Biochemist: The target is an IS200/IS605 family transposase from Leptospira kmetyi: MKIIKLDKIKRKSRLTHSEYRNDYHLMFATKSYNPWLNPLLIIRIRILFREKAEELNLKLYLVNGFKNHIHVLLSIPPTITISNTVRHLKGYSSRVLGKKKFWKEGYLIQSIGEKDFALAFSNIQNQAKYHRNRSAQNEIREFLKSA

The starting binder is a nanobody: QVQLVESGGGLVQAGDSLRLSCAASGRTSRSYLAGWFRQALGKEREFVAVITLSDGFTYYTDSVKGRFTISRDNAKNTVYLQMNSLKPEDTAVYYCARDGGKLRGDVDSPGGYDYWGQGTQVTVSS

Co-folded model of the target and the binder:
Amino acid sequence: MKIIKLDKIKRKSRLTHSEYRNDYHLMFATKSYNPWLNPLLIIRIRILFREKAEELNLKLYLVNGFKNHIHVLLSIPPTITISNTVRHLKGYSSRVLGKKKFWKEGYLIQSIGEKDFALAFSNIQNQAKYHRNRSAQNEIREFLKSA
Amino acid sequence: QVQLVESGGGLVQAGDSLRLSCAASGRTSRSYLAGWFRQALGKEREFVAVITLSDGFTYYTDSVKGRFTISRDNAKNTVYLQMNSLKPEDTAVYYCARDGGKLRGDVDSPGGYDYWGQGTQVTVSS
Repeated sequence: MKIIKLDKIKRKSRLTHSEYRNDYHLMFATKSYNPWLNPLLIIRIRILFREKAEELNLKLYLVNGFKNHIHVLLSIPPTITISNTVRHLKGYSSRVLGKKKFWKEGYLIQSIGEKDFALAFSNIQNQAKYHRNRSAQNEIREFLKSA
Repeated sequence: QVQLVESGGGLVQAGDSLRLSCAASGRTSRSYLAGWFRQALGKEREFVAVITLSDGFTYYTDSVKGRFTISRDNAKNTVYLQMNSLKPEDTAVYYCARDGGKLRGDVDSPGGYDYWGQGTQVTVSS
């Protein structure tokens, strides 16, 4: 029997009589990879995603981005699908920003185990430093290898 | 419903440091952002720095980058502005601000914030 370790950093989530751990690294890009994301816009997006996450009962751990893509580290409860979660985050932010086609269609998502959580968190937190000598295409390639 | 009180201002010489504090009370749980703005005599209120209260992401206006640091202590409902290497051009009344839970305007615009303190004077002599 595989034992699911409890998250001591309060990443553990709960339905009435059950415990679960559904952590994900989500990534998606601006339309046509346009470099529209500056630090001030990323701040707005972080707030919008937190508002929507509270509405949907998601645990939002981290939102960051660089130029043309966004990383989200979150827990998604079993009561909502991944696709609906992404649609709400993209749709709400696009509407509030006043741009109907702000985001590129599609997304990349990967489940994150306890072993990989700290590294994913650190990489997402340090996006500007990460991209000093790496492109978004390099990051997408790395993301796909870890799947 | 949120009251903000700045403190820590004063008269200092160029090159000195000051730490400003902004203590918040009332219904503070709705705020996503805390910011510092300043207003020099005869000028419009201008953006200095912002921090996201939940996760500590910061941004600064260009003229203070590397010299000023915004920080928060959520347990005390207090936001700080550490100002190092002060210049006469930093002379202004400094205001802290918080949003009311709605994103009405830009993060670097006074219109994005619903609650303001009364301000604290910072004067930097040469």

Where do they meet?

Structural biologist: On a helical surface where the target's hydrophobic Pro39, Leu40, Ile43, Ile47 and Leu48 lie among Arg44, Arg46, Arg50 and Glu51. All three binding loops, CDR1 to CDR3, take part. Numbering is sequential along each chain, with no antibody scheme. Every structure and effect here is computed, and none is confirmed by experiment.

Biochemist: Each candidate mutates the best binder so far, the parent. What about tyrosine in place of Phe57 and methionine in place of Leu103?

Structural biologist: The ranking is essentially unchanged, so the parent stays. In CDR2, either ring rests against the target's Ile43 and Arg46. In CDR3, methionine still touches target Ile47, gives up Leu48 and gains a backbone hydrogen bond to Arg44.

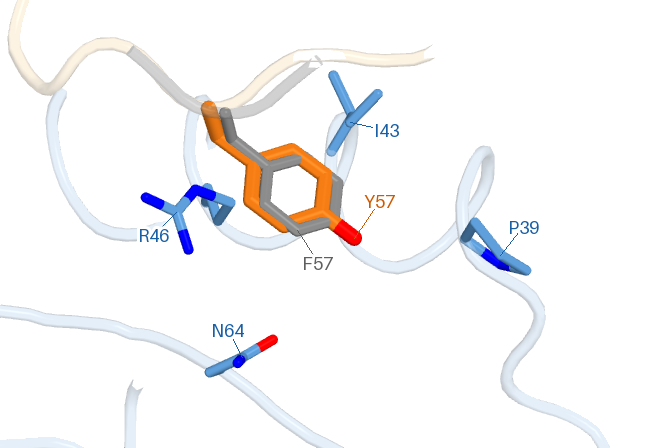
Tyrosine in place of Phe57 near target Ile43 and Arg46, with the old side chain gray, the new one orange and target residues blue. In every panel, a dashed line is a polar contact in that particular model; only those that persist from model to model count as bonds in the text.

Biochemist: And methionine in place of Val50, with valine in place of Gly105?

Structural biologist: That ranks far worse, and the model finds no reliable binding arrangement. Val50 in CDR2 and Gly105 in CDR3 only graze the target's Ile43 and Arg44, respectively, but there may be little room for anything larger.

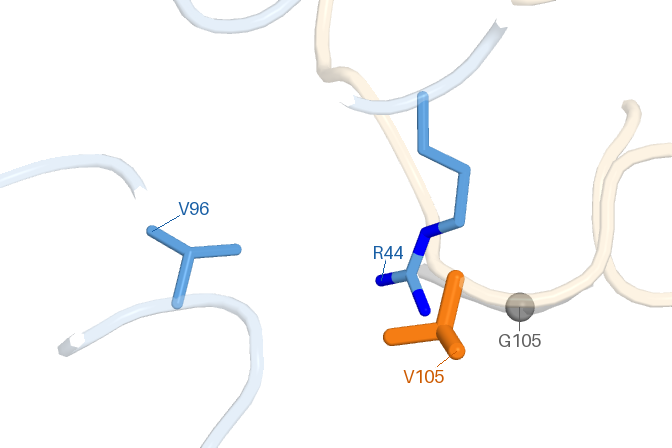
Valine in place of Gly105, overlaid on the parent's pose near target Arg44 and Val96.

Biochemist: Suppose serine in place of Tyr32 accompanies tyrosine in place of Phe57.

Structural biologist: The modelled interface improves, and this becomes the parent. Tyr32 in CDR1 lies against the target's Ile47, Arg50 and Glu51, whereas serine touches only Ile47. Tyr57 keeps phenylalanine's partners. Its earlier neutral showing points toward serine as the cause, though neither mutation appears alone.

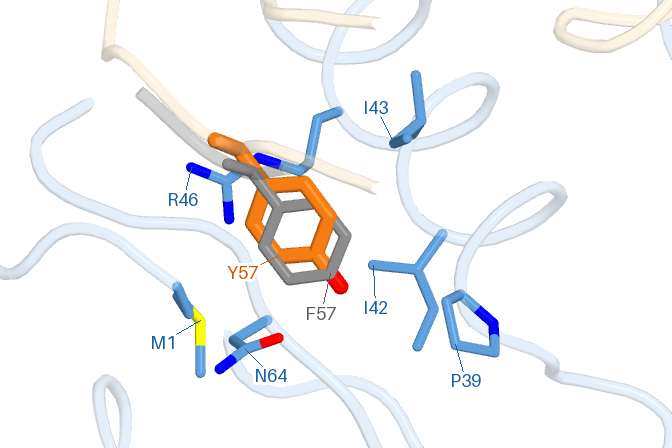
Tyrosine in place of Phe57, with target Pro39, Ile43 and Arg46.

Biochemist: What of tyrosine in place of Ser54, leucine in place of Tyr59 and phenylalanine in place of Asp108?

Structural biologist: By the model, it is much less likely to bind, and its placement is uncertain. The parent's Ser54 hydrogen-bonds to target Arg50, Tyr59 covers target Pro39 and Leu40, and Asp108 also meets that leucine. Disturbing any of these could be responsible.

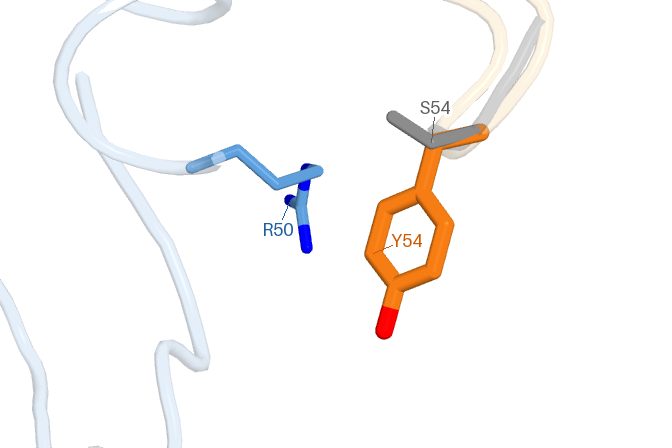
Tyrosine in place of Ser54, superimposed on the parent's pose beside target Arg50.

Biochemist: Take tryptophan in place of Asp55, glutamate in place of Gly56 and methionine in place of Val107.

Structural biologist: It is far inferior by the score, with no convincing complex. Asp55 in CDR2 forms salt bridges with the target's Arg46 and Arg50, which tryptophan cannot do. A carboxylate next door does not rescue the candidate, though replacing Val107, which sits against target Leu40 and Ile43, may also hurt.

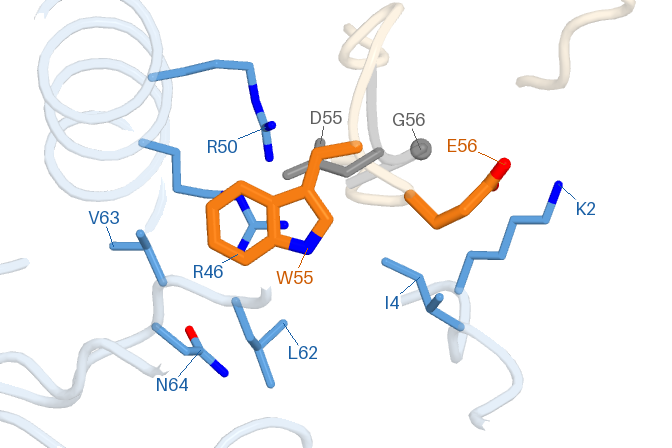
Tryptophan in place of Asp55 and glutamate in place of Gly56, overlaid on the parent's pose near target Arg46 and Arg50.

Biochemist: And isoleucine in place of Asp55, with tryptophan in place of Gly56?

Structural biologist: The pair is predicted to diminish binding greatly, and no dependable pose emerges. Again the negative charge facing two target arginines disappears. Gly56 has no steady partner, but glycine may permit a loop shape that other residues resist.

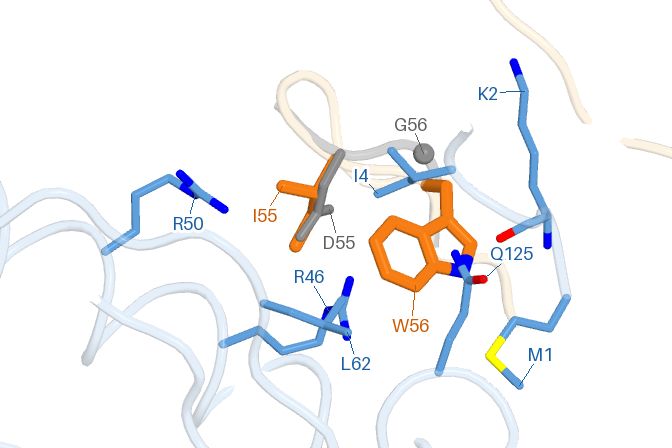
Isoleucine in place of Asp55 and tryptophan in place of Gly56, laid onto the parent's pose near target Ile4, Arg46 and Arg50.

Biochemist: How about glycine in place of Thr52, tryptophan in place of Gly105 and phenylalanine in place of Asp108?

Structural biologist: This ranks much worse and cannot be placed with confidence. Thr52 only brushes target Ile43. Two big rings in CDR3 might crowd the target's Arg44 and Leu40, beside which Gly105 and Asp108 sit.

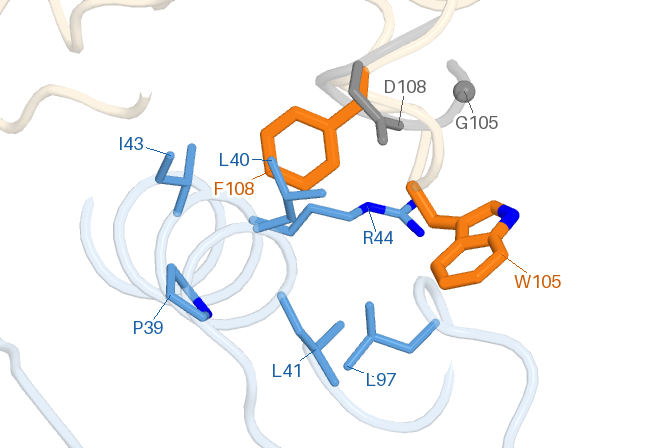
Tryptophan in place of Gly105 and phenylalanine in place of Asp108, overlaid on the parent's pose near target Leu40 and Arg44.

Biochemist: What happens with threonine in place of Gly56 and glutamate in place of Asp108?

Structural biologist: The modelled interface deteriorates sharply, leaving no trustworthy pose. Glutamate preserves the charge, so perhaps its extra length fits poorly against target Leu40, or threonine strains CDR2.

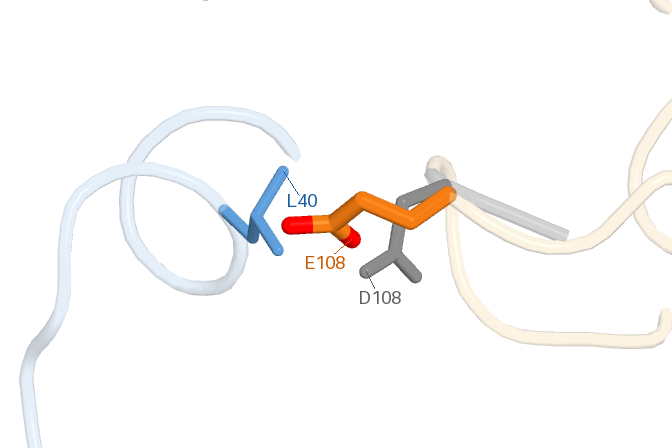
Glutamate in place of Asp108, superimposed on the parent's pose beside target Leu40.

Biochemist: Consider arginine in place of Ser54 and threonine in place of Asp99.

Structural biologist: Together they are predicted to boost binding greatly, and both carry forward. Arg54 still lies against target Arg50, but trades a hydrogen bond for a close approach of like charges, ordinarily unfavorable. Position 99 has no steady target contact before or after.

Elsewhere, Lys102 now meets target Glu51, while Leu103 and Gly105 gain backbone hydrogen bonds to target Glu51 and Arg44, respectively. Asp55 loses its bridge to target Arg46, Tyr57 leaves target Ile43, and Leu103 leaves target Leu48. Thr99 might let CDR3 settle differently, but the two mutations' effects cannot be separated.

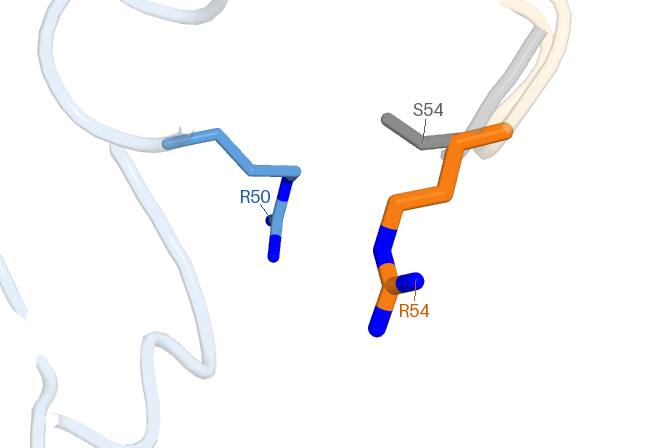
Arginine in place of Ser54, beside target Arg50.

Biochemist: What about tryptophan in place of each of Ser32, Gly56 and Gly105?

Structural biologist: That is far inferior by the score, with no clear way of docking. These small residues lie by the target's Ile47, Lys2 and Arg44, respectively, and bulky rings in all three loops probably obstruct a close approach.

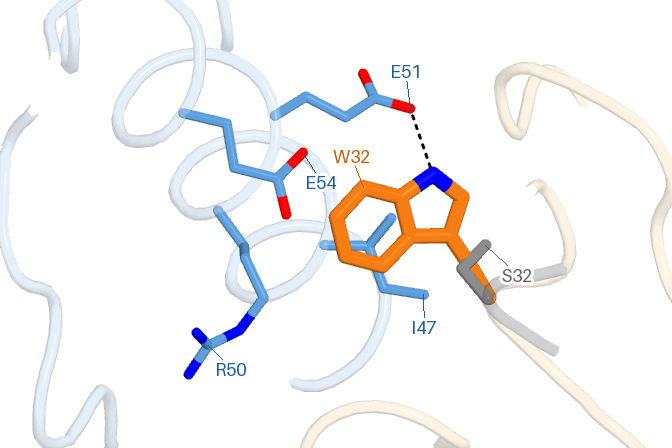
Tryptophan in place of Ser32, with target Ile47, Arg50, Glu51 and Glu54.

Biochemist: And arginine in place of Ser32, with isoleucine in place of Gly56?

Structural biologist: It ranks far worse. Arg32 exchanges contact with target Ile47 for salt bridges to target Glu51 and Glu54. Tyr57 reaches target Leu62 and Val63, and Arg54's like-charge contact disappears. These apparent gains do not explain the result. Ile56 has no steady partner, so losing glycine's flexibility may be the cost.

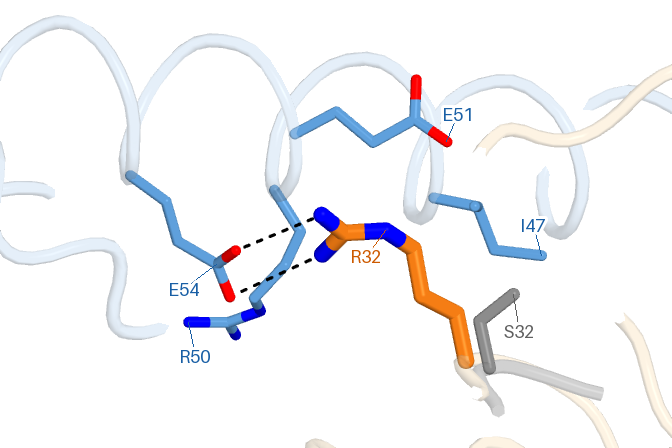
Arginine in place of Ser32, near target Ile47, Glu51 and Glu54.

Biochemist: Suppose we have tyrosine in place of Ser32 and phenylalanine in place of Val107.

Structural biologist: Binding becomes much less likely, by the model, and the pose is unresolved. Val107 nestles among the target's Leu40, Ile43 and Arg44, where a ring may not fit. Restoring Tyr32 could also contribute.

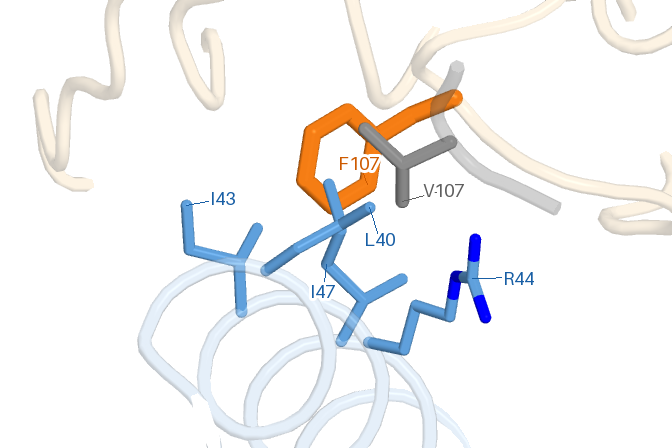
Phenylalanine in place of Val107, among target Leu40, Ile43, Arg44 and Ile47.

Biochemist: What comes of asparagine in place of Tyr59, proline in place of Asp106 and serine in place of Gly111?

Structural biologist: This candidate is superior by the score and becomes the parent. Asn59 keeps target Leu40 but releases Pro39, and the binder's framework Phe47 now reaches that leucine. Pro106 only skims target Arg44, where aspartate makes a salt bridge, and position 111 remains without steady contact. Proline may stiffen CDR3, or the smaller Asn59 may let the framework approach.

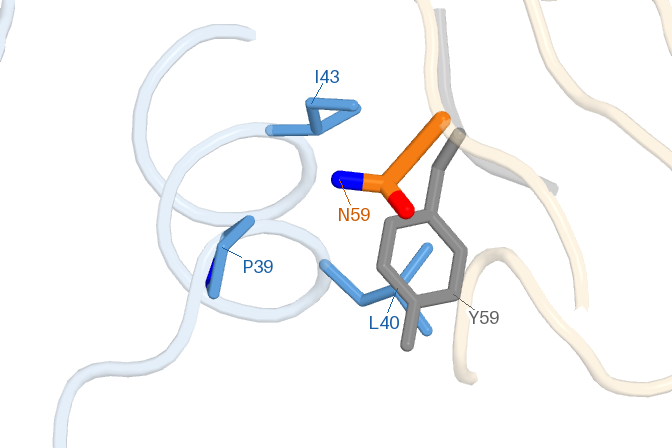
Asparagine in place of Tyr59, near target Pro39, Leu40 and Ile43.

Biochemist: Then serine in place of Arg30, tyrosine in place of Asn59 and tyrosine in place of Gly105?

Structural biologist: The modelled interface deteriorates badly. Tyr59 recovers target Pro39, while Phe47 loses target Leu40, consistent with the two rings competing for space. Tyr105 retains the backbone hydrogen bond to target Arg44, though its bulk may carry a cost. Neither residue at position 30 steadily touches the target.

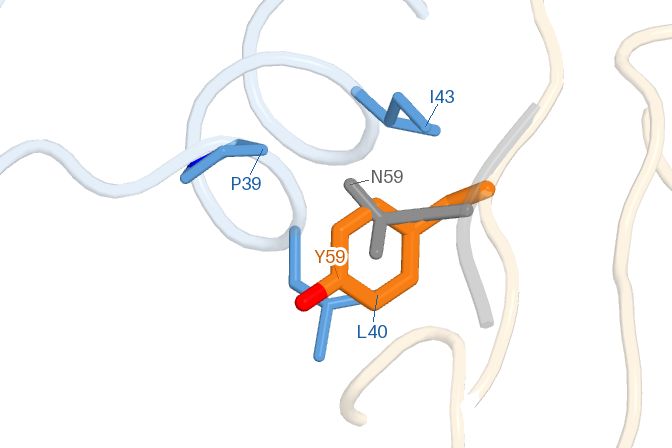
Tyrosine in place of Asn59, near target Pro39, Leu40 and Ile43.

Biochemist: How do isoleucine in place of Asn59 and methionine in place of Leu103 fare?

Structural biologist: They rank much worse. Methionine keeps leucine's contacts, and Ile59 spreads across the target's Pro39, Leu40 and Ile43. However, Tyr57 shifts from target Arg46 to Ile43, and Asp55 loses its salt bridge to target Arg50. The added hydrophobic contact may come at the price of displacing CDR2.

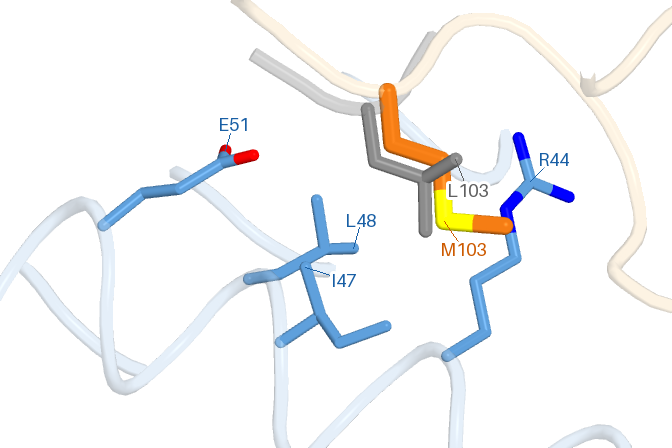
Methionine in place of Leu103, with target Arg44, Ile47, Leu48 and Glu51.

Biochemist: And glutamine in place of Arg54, with valine in place of Asn59?

Structural biologist: These are predicted to diminish binding. Gln54 replaces the like-charge contact with a hydrogen bond to target Arg50, Asp55 regains target Arg46, and Val59 touches target Pro39, Leu40 and Ile43. All that looks favorable, so the contacts leave the decline unexplained.

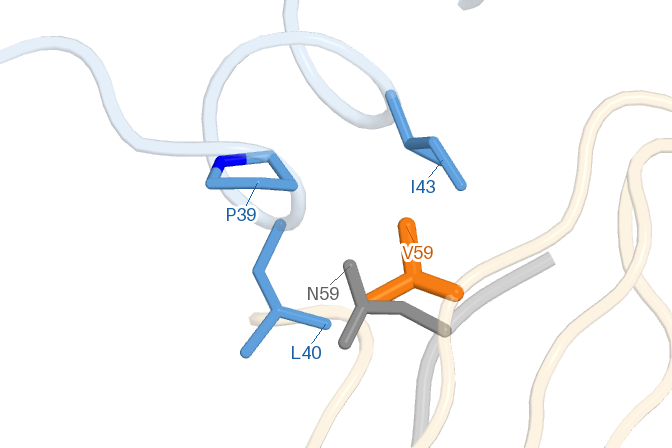
Valine in place of Asn59, beside target Pro39, Leu40 and Ile43.

Biochemist: What of glycine in place of Arg54 and tyrosine in place of Leu103?

Structural biologist: By the score, that is far inferior. Glycine abandons target Arg50, although Asp55 again bridges to target Arg46. Tyrosine keeps leucine's partners. Lost packing from arginine's long side chain could matter, as could the ring's bulk.

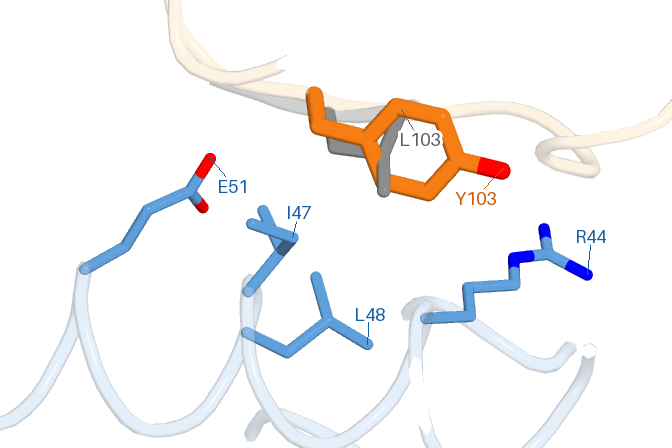
Tyrosine in place of Leu103, near target Arg44, Ile47, Leu48 and Glu51.

Biochemist: And phenylalanine in place of Gly101, with isoleucine in place of Leu103?

Structural biologist: It ranks worse. Gly101 grazes target Glu51, and phenylalanine adds only a light touch on target Glu54. Ile103 still rests against target Arg44 and Ile47 but loses the backbone hydrogen bond to Glu51. Either mutation might alter the CDR3 backbone enough to break it.

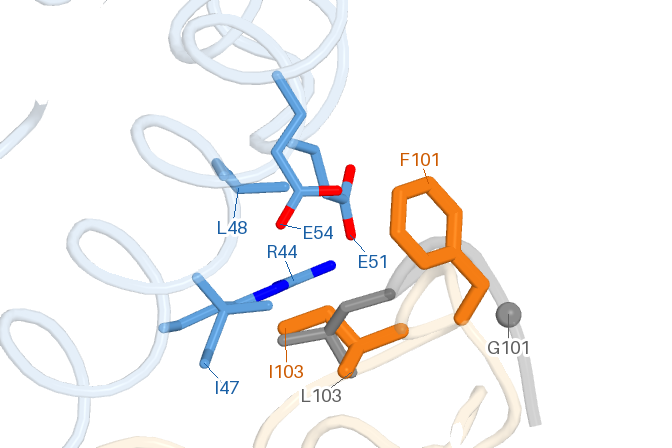
Isoleucine in place of Leu103 and phenylalanine in place of Gly101, with target Arg44, Ile47, Glu51 and Glu54.

Biochemist: Which design is best overall?

Structural biologist: The one carrying Ser32, Arg54, Tyr57, Asn59, Thr99, Pro106 and Ser111. It ranks far better than the start and has a confidently predicted interface.

Its sequence is: QVQLVESGGGLVQAGDSLRLSCAASGRTSRSSLAGWFRQALGKEREFVAVITLRDGYTNYTDSVKGRFTISRDNAKNTVYLQMNSLKPEDTAVYYCARTGGKLRGPVDSPSGYDYWGQGTQVTVSS

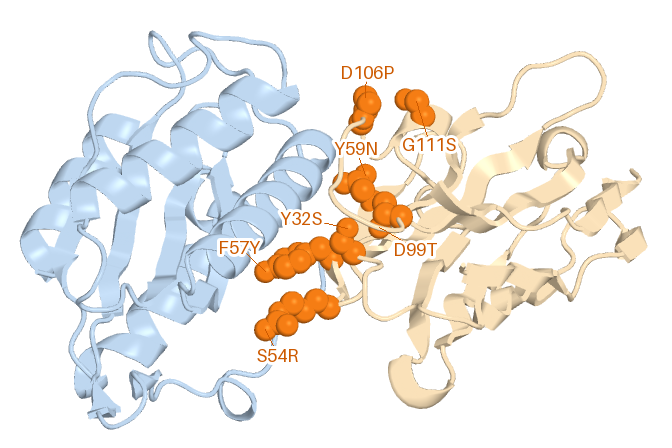
The whole final complex, with the target pale blue, the binder pale orange and side chains that differ from the start as orange spheres.

Biochemist: So what does this target want from a binder?

Structural biologist: The predictions favor moderately sized aliphatic side chains on its helical surface: Val107 against target Leu40 and Ile43, and Leu33 and Leu103 against target Ile47, with a small serine at 32. The binder's Phe47, Asn59 and Asp108 surround target Leu40, while CDR3 makes backbone hydrogen bonds to target Arg44 and Glu51. In CDR2, they favor an acidic Asp55 and a long Arg54 beside target Arg50, and an aromatic residue at 57 against target Arg46 and Ile4.

They disfavor candidates that replace Gly56, Gly105, Asp55 or Asp108, enlarge Val107, or exchange Asn59 for something more hydrophobic. Because the mutations come in combinations, each positional preference is an inference. Extra salt bridges or hydrophobic contacts do not ensure a better ranking here, and preserving the fit of the loops appears to matter more.